User: My target is a DUF3368 domain-containing protein from an Acidobacteriota bacterium, possibly just one domain of it.

Target: MKVVIADASCLISLANINETELLRKLYPQVFVTPEVALEVGDSLPKWVNQRVSSNHSLIDQLTETLEIGEATSIALALELDDCLLIIDEKKGRRTAKQLGIEITGTFGIVMQGIDNDLLSDPSNVVARLERAGFRISDMLKAQMQSKIH

Starting minibinder: QLSPEERRNRAFREIVRGLIRAVNSGYSEATQRRVAEYAARLLELSRGIALRLKIVNALLDRYAAQREAARRRQ

Predicted complex (target, then binder):
């Protein structure tokens, strides 16, 4: 059973496009670290579970180059069995990959929602993501739009 | 199907998880044997990947400090 660790960017973005429930529809359990939960604030859904990583030395090393939410999320991912880490930031994605962590991003989550007809409102979802502040490559944008048709 | 690289990545993640749990449990006779076995495998899986070596060595250093502290109490 695959669980997911969500980053703040993904949760905030899904809230901004009114697709907060998408992660619940896709995964049996969604975790955040307390540090990510604080960053998300009022947008944090009640069904999201908080889980602490207590490996302080690992987190300290990761924060040399990463923000605390990313560092704690990566540390948690190393502690969990069979998990998927949602992470959008380039340096954090590279770090997670080097540590053998399976990753995805907000765009991957939305594409899974499109593929499985799980979006509450699929119309113009690419435009809504862009208005929420995401920069989407032309290739990815075309891929998302073709799947909606 | 997992490629050879994907299998090695999964092995690293699974074994480093074991090491993290052993370090979090603290030094004991029960953990010493597991840590030695994890270390040998993790250092091999970390070959050529500096970040893996950094993280593995930090965990091993933490465990070694726990072991040294325990030996001084005896």
């Amino acid at each position: 059973m695959k669980v997911v660790i969500a980053d703040a960017s993904c949760l905030i973005s899904l809230a901004n496009i009114n697709e907060t429930e998408l992660l619940r529809k896709l995964y049996p359990q969604v975790f955040v670290t307390p540090e990510v939960a604080l960053e998300v604030g009022d947008s944090l859904p009640k069904w999201v579970n908080q889980r602490v990583s207590s490996n302080h030395s690992l987190i300290d090393q990761l924060t040399e180059t990463l923000e605390i939410g990313e560092a704690t999320s990566i540390a948690l991912a190393l502690e969990l069995d069979d998990c998927l880490l949602i992470i959008d930031e380039k340096k954090g994605r590279r770090t997670a990959k080097q540590l053998g962590i399976e990753i995805t991003g907000t765009f991957g989550i939305v594409m899974q929602g499109i593929d499985n007809d799980l979006l509450s409102d699929p119309s113009n979802v690419v435009a809504r993501l862009e208005r929420a502040g995401f920069r989407i490559s032309d290739m990815l944008k075309a891929q998302m739009q073709s799947k909606i048709h | 199907q997992l490629s050879p690289e994907e299998r090695r990545n999964r092995a690293f993640r699974e074994i480093v998880r074991g090491l993290i749990r052993a370090v979090n449990s603290g030094y004991s006779e029960a953990t010493q044997r597991r840590v030695a076995e994890y270390a040998a495998r993790l250092l091999e899986l970390s070959r050529g990947i500096a970040l893996r070596l950094k993280i593995v060595n930090a965990l091993l250093d933490r465990y070694a400090a726990q072991r040294e502290a325990a030996r001084r109490r005896q």

Where does the binder sit?

Model: Its first and third helices lie against a patch of target helices and loops, including Leu58, Leu78, Gln98 and Leu99. Every structure and effect here comes from comparing computed predictions, and none is measured.

User: What do F12E and R62K together do to binding?

Model: They are predicted to impair it severely. The binder's Phe12 rests on target Leu99, while Arg62 only grazes Asn55, His56 and Ser57. The mutant has no reliable pose. Putting a charge against leucine is a plausible cause, but the edits aren't separated.

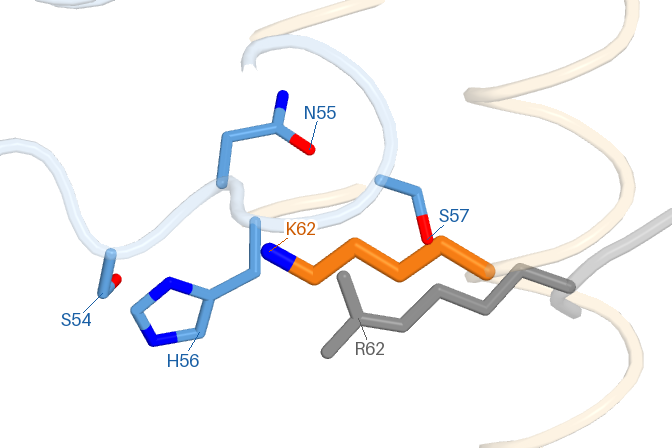
R62K near target Ser54, Asn55, His56 and Ser57, with the old side chain gray, the new one orange and target residues blue. Here and below, any dashes link polar atoms that lie close in one sampled model; the text goes by what most predictions agree on, which may be fewer bonds.

User: Is the I49D mutant tighter or looser than the starting design?

Model: Tighter, by prediction, so it becomes the best design so far. In a binder loop, Ile49 brushes target Gln98, whereas Asp49 hydrogen-bonds to it. The binder's Asn9 and Arg13 also trade contacts with Gly100 for hydrogen bonds to the target backbone, Asn9 at Lys97 and Arg13 at Ala77 and Leu80. A short polar residue may suit this loop.

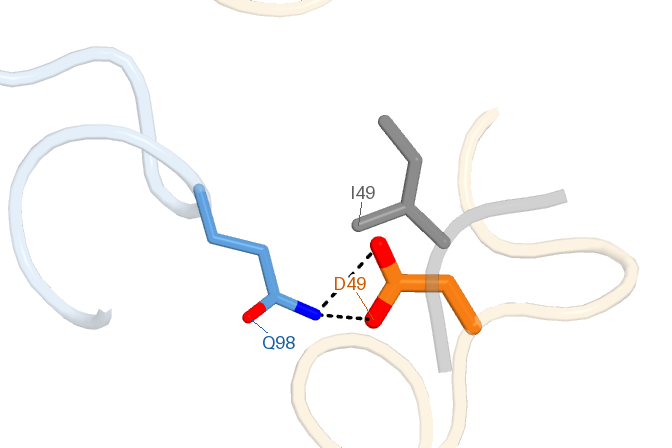
I49D beside target Gln98.

User: Does I20T give better affinity than the best design so far?

Model: No, much poorer predicted affinity. Ile20, on the binder's first helix, lies against target Leu78 and Glu79. Threonine hardly reaches them, and binder Arg17 loses Glu79. The smaller, more polar side chain probably leaves this patch poorly covered.

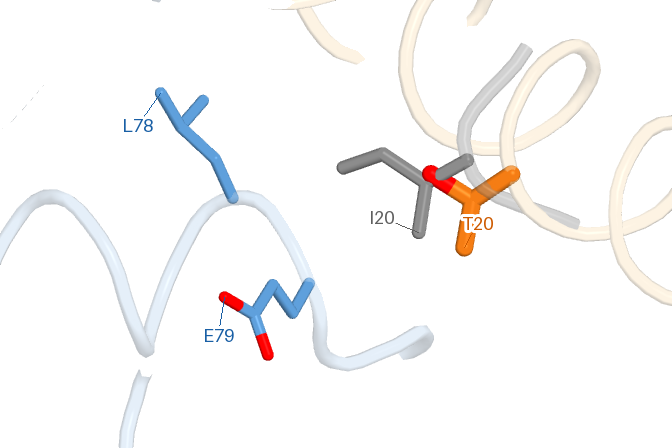
I20T near target Leu78 and Glu79, with the old binder laid onto the new pose.

User: Should I prioritize L51Y with R52A?

Model: No, predicted binding falls sharply. On the binder's third helix, Leu51 nestles against target Thr95, Gln98 and Leu99, and Arg52 hydrogen-bonds to the Gln98 backbone. The mutant cannot be placed with confidence. Tyrosine may be too bulky and alanine cannot make that side-chain bond, so either could be responsible.

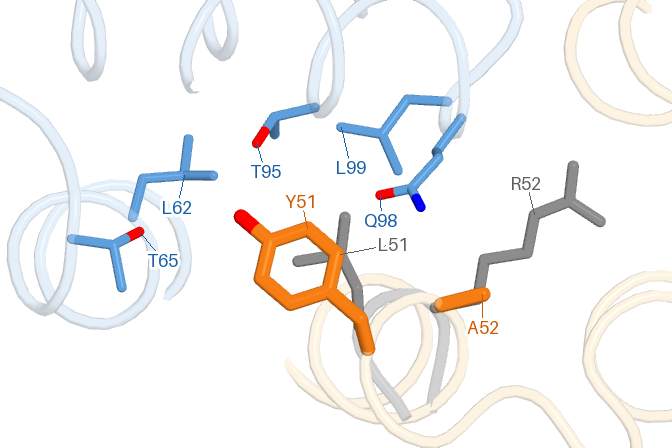
L51Y and R52A with target Leu62, Thr65, Thr95, Gln98 and Leu99.

User: Does L51I make it a weaker binder?

Model: Yes, it is predicted to be weaker. Of leucine's three target partners, isoleucine keeps only Gln98. The two are equally large and hydrophobic, so branching closer to the backbone seems to spoil the fit.

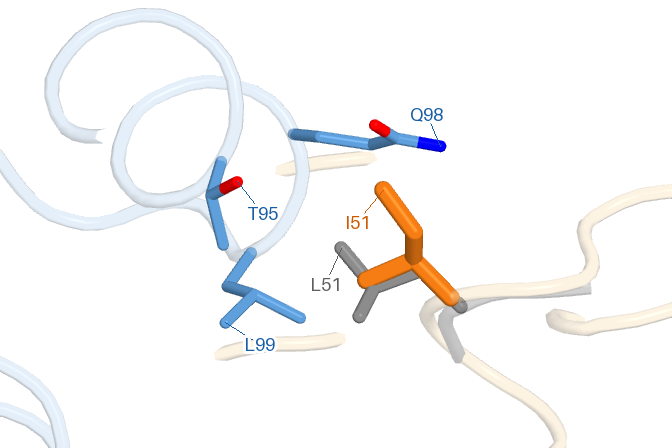
L51I with target Thr95, Gln98 and Leu99.

User: Is L51S predicted to improve on the best design so far?

Model: No, it is a large step backward, with no dependable pose. Small, polar serine presumably cannot fill the space leucine occupies against target Thr95, Gln98 and Leu99.

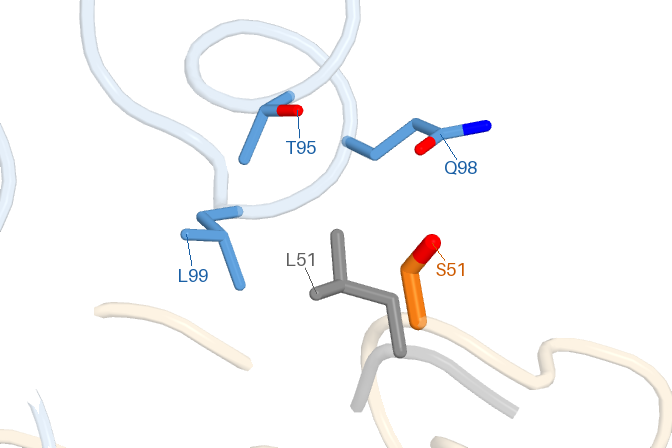
L51S with target Thr95, Gln98 and Leu99.

User: What does A58F do to binding?

Model: It greatly impairs predicted binding. Ala58, on the binder's third helix, sits against target Ser57, and with phenylalanine the placement becomes uncertain. The helix probably passes too close to leave room for a ring.

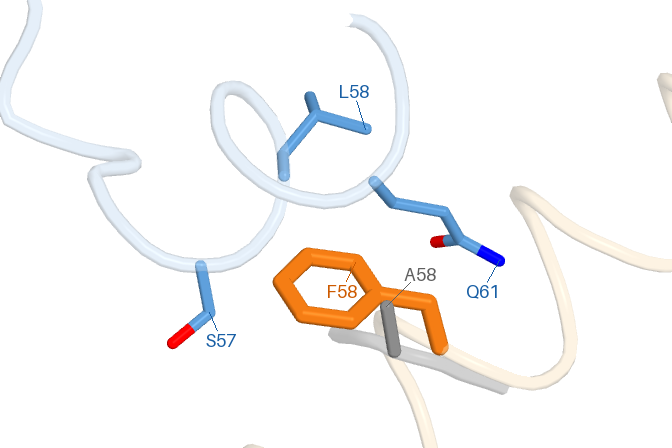
A58F near target Ser57, Leu58 and Gln61.

User: Is the N9D mutant tighter or looser?

Model: Looser, in the prediction. The binder's Asn9 hydrogen-bonds to the backbone of target Lys97, while Asp9 only skims the stretch from Lys97 to Gly100. A negative charge may be unwelcome near backbone carbonyls.

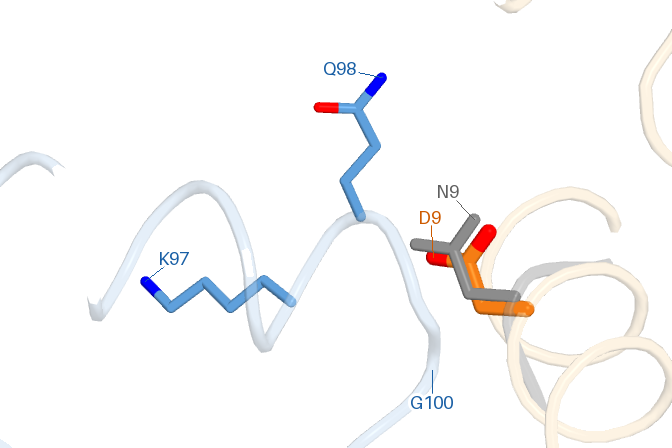
N9D near target Lys97, Gln98 and Gly100.

User: Does D49Q give better affinity?

Model: No, poorer predicted affinity. Glutamine loses the hydrogen bond to target Gln98, and the binder's Asn9 and Arg13 return to their starting contacts with Gly100. Although Ile20 gains target Asn55, the longer side chain seems to undo the arrangement seen with aspartate.

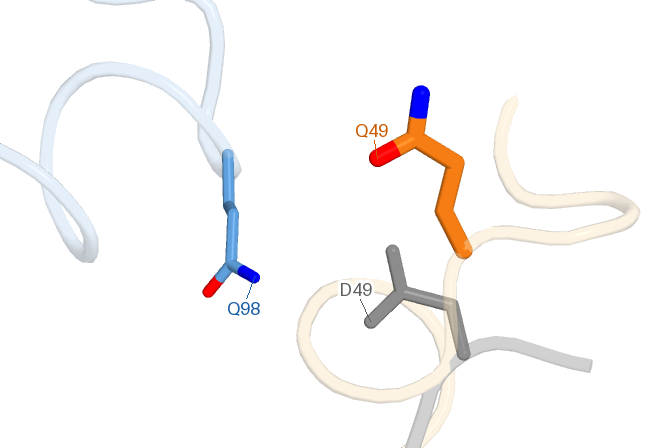
D49Q beside target Gln98.

User: Should I prioritize K54M?

Model: No, binding is expected to fall. Lys54, on the binder's third helix, forms a salt bridge with target Glu64. Methionine leans on Gln61 and Leu62 instead, and other contacts shift, with binder Asp49 losing its bond to Gln98. The new packing apparently doesn't repay the lost charge pair.

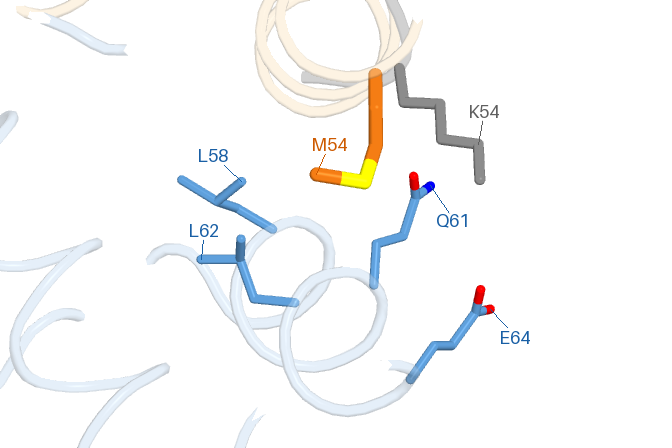
K54M with target Leu58, Gln61, Leu62 and Glu64.

User: Does N9A weaken binding?

Model: No, it is predicted to be far stronger, and this mutant is now the best design so far. Alanine gives up the hydrogen bond to target Lys97 and makes only glancing contact from there to Gly100, so contacts don't explain the gain. Alanine's liking for helices may help, as may its small, uncharged side chain.

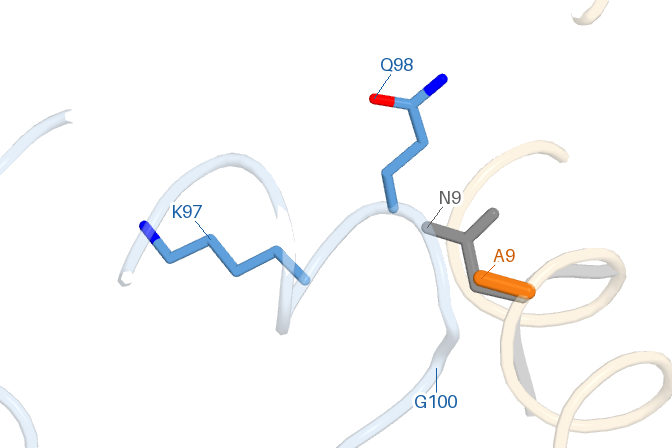
N9A near target Lys97, Gln98 and Gly100.

User: Are R13K and R17T together predicted to be an improvement?

Model: Yes, and both carry forward with I49D and N9A. The binder's Lys13 keeps arginine's hydrogen bonds to the backbone of target Ala77 and Leu80, loses the one to Asp81, and adds packing on Leu78 and Ile101. Thr17 gives up the Glu79 contact and Asp81 salt bridge but hydrogen-bonds to the Leu78 backbone. Smaller side chains may fit more snugly here, though neither edit can be credited alone.

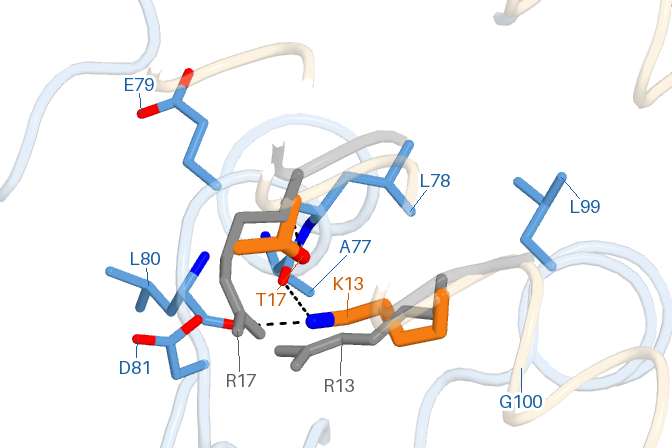
R13K and R17T with target Ala77, Leu78, Glu79, Leu80, Asp81, Leu99 and Gly100.

User: What does R62D do to binding?

Model: It leaves predicted binding about unchanged, so arginine stays. The binder's Arg62 now hydrogen-bonds to target Asn55 and the Ser54 backbone, while aspartate bonds to Ser57 instead. This polar edge seems to accept either charge.

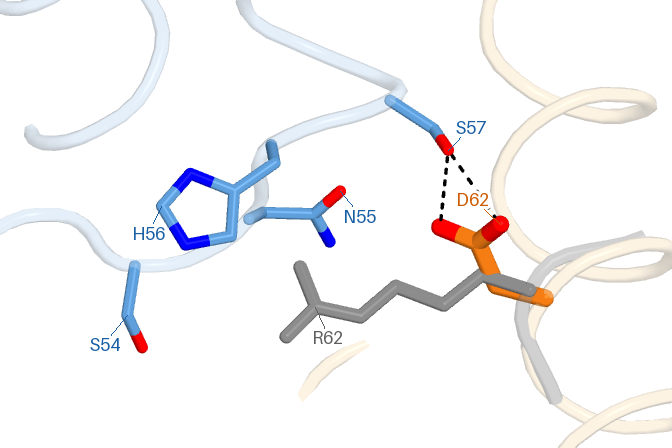
R62D near target Ser54, Asn55, His56 and Ser57.

User: Is the mutant with S3T and R10K tighter or looser?

Model: Neither. Its predicted affinity roughly matches the best design so far, and the edits are not kept. Binder position 3 has no lasting target contact with either residue, and position 10 just brushes Gly100 both ways. These are mild swaps outside the main interface.

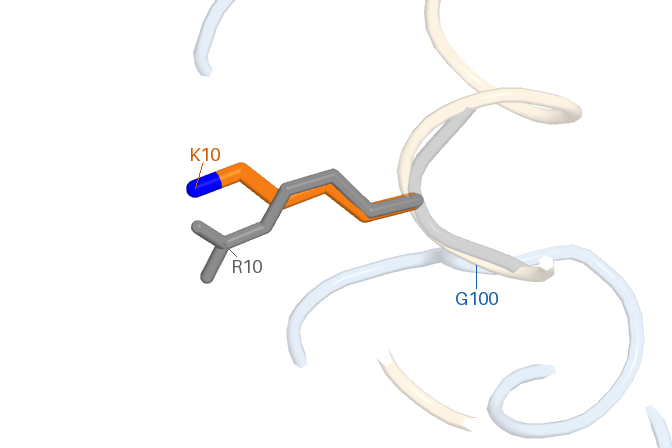
R10K near target Gly100.

User: Do F12W and A58G together give better affinity?

Model: No, about equal predicted affinity, so neither is kept. The binder's Trp12 rests on target Leu99 as phenylalanine does, while Gly58 loses Ser57. Elsewhere, Lys54 gains target Gln61, Leu51 loses Thr95 and Ile55 loses Leu62. Another aromatic seems tolerable at position 12, though the two edits could offset each other.

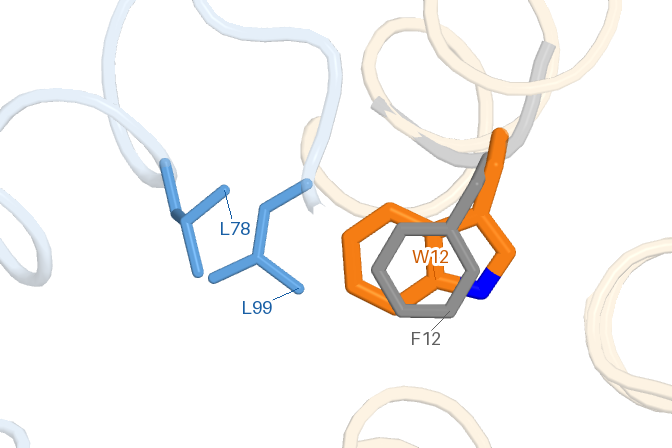
F12W with target Leu78 and Leu99.

User: Should I prioritize F12I?

Model: No, predicted binding drops steeply, and no trustworthy pose emerges. Since tryptophan keeps the contact with target Leu99, the position likely needs a broad aromatic ring, which isoleucine lacks despite being hydrophobic.

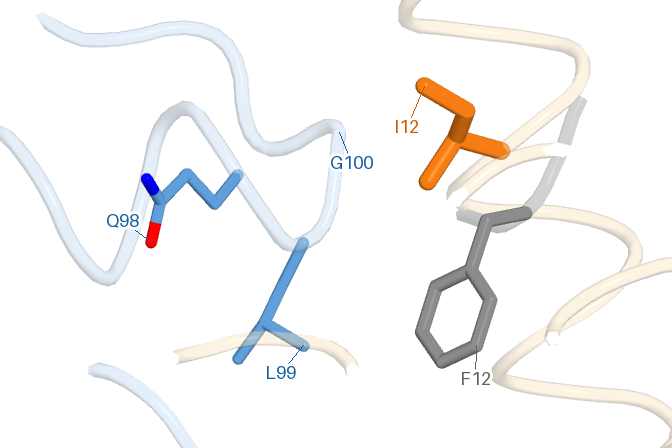
F12I near target Gln98, Leu99 and Gly100.

User: Does D49N make it a weaker binder?

Model: No, it is predicted to be about equivalent, and aspartate stays. Asparagine loses the hydrogen bond and barely meets target Gln98, so neither that bond nor the charge looks essential. Given the isoleucine and glutamine mutants, a short polar shape may matter more.

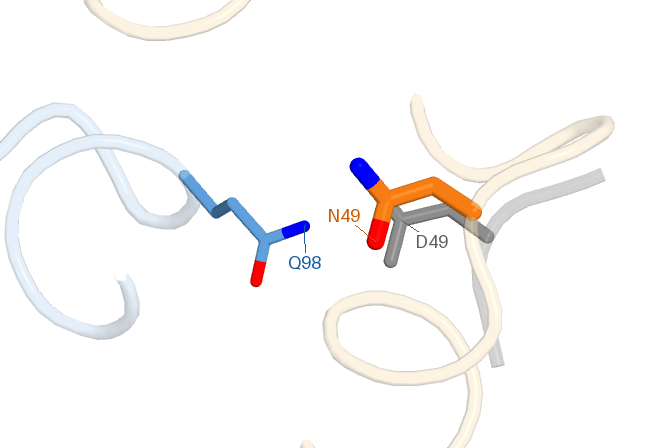
D49N beside target Gln98.

User: Which design is best overall, and what does this target want?

Model: The best carries N9A, R13K, R17T and I49D. It has a confidently modelled interface and is predicted to bind far better than the start.

Final design: QLSPEERRARAFKEIVTGLIRAVNSGYSEATQRRVAEYAARLLELSRGDALRLKIVNALLDRYAAQREAARRRQ

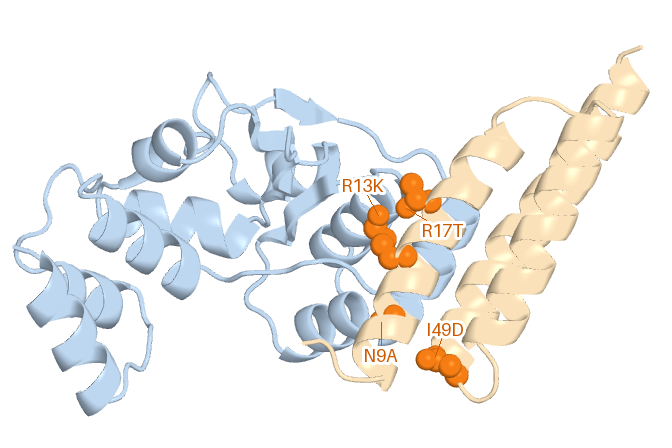
The whole final complex, with the target pale blue, the binder pale orange and side chains that differ from the start as orange spheres.

The predictions favor a closely fitted hydrophobic core: an aromatic at binder position 12 on target Leu99, Ile20 on Leu78 and Glu79, and Leu51 against Thr95, Gln98 and Leu99. Ile55, never edited, adds packing on target Leu58, Leu62 and Leu99.

Around that core, they favor alanine at binder position 9, a small residue at 58, a short polar one at 49, and Lys54 paired with target Glu64. Lys13 and Thr17 together bond to the target backbone at Ala77, Leu78 and Leu80. Binder Arg52 also bonds to the Gln98 backbone and Arg21 pairs with Asp81, though neither is tested alone. Positions 3, 10 and 62 look more forgiving.

They disfavor losing the ring at 12, shrinking Ile20, reshaping Leu51, adding bulk at 58, placing aspartate at 9 or glutamine at 49, and trading the charge at 54 for methionine.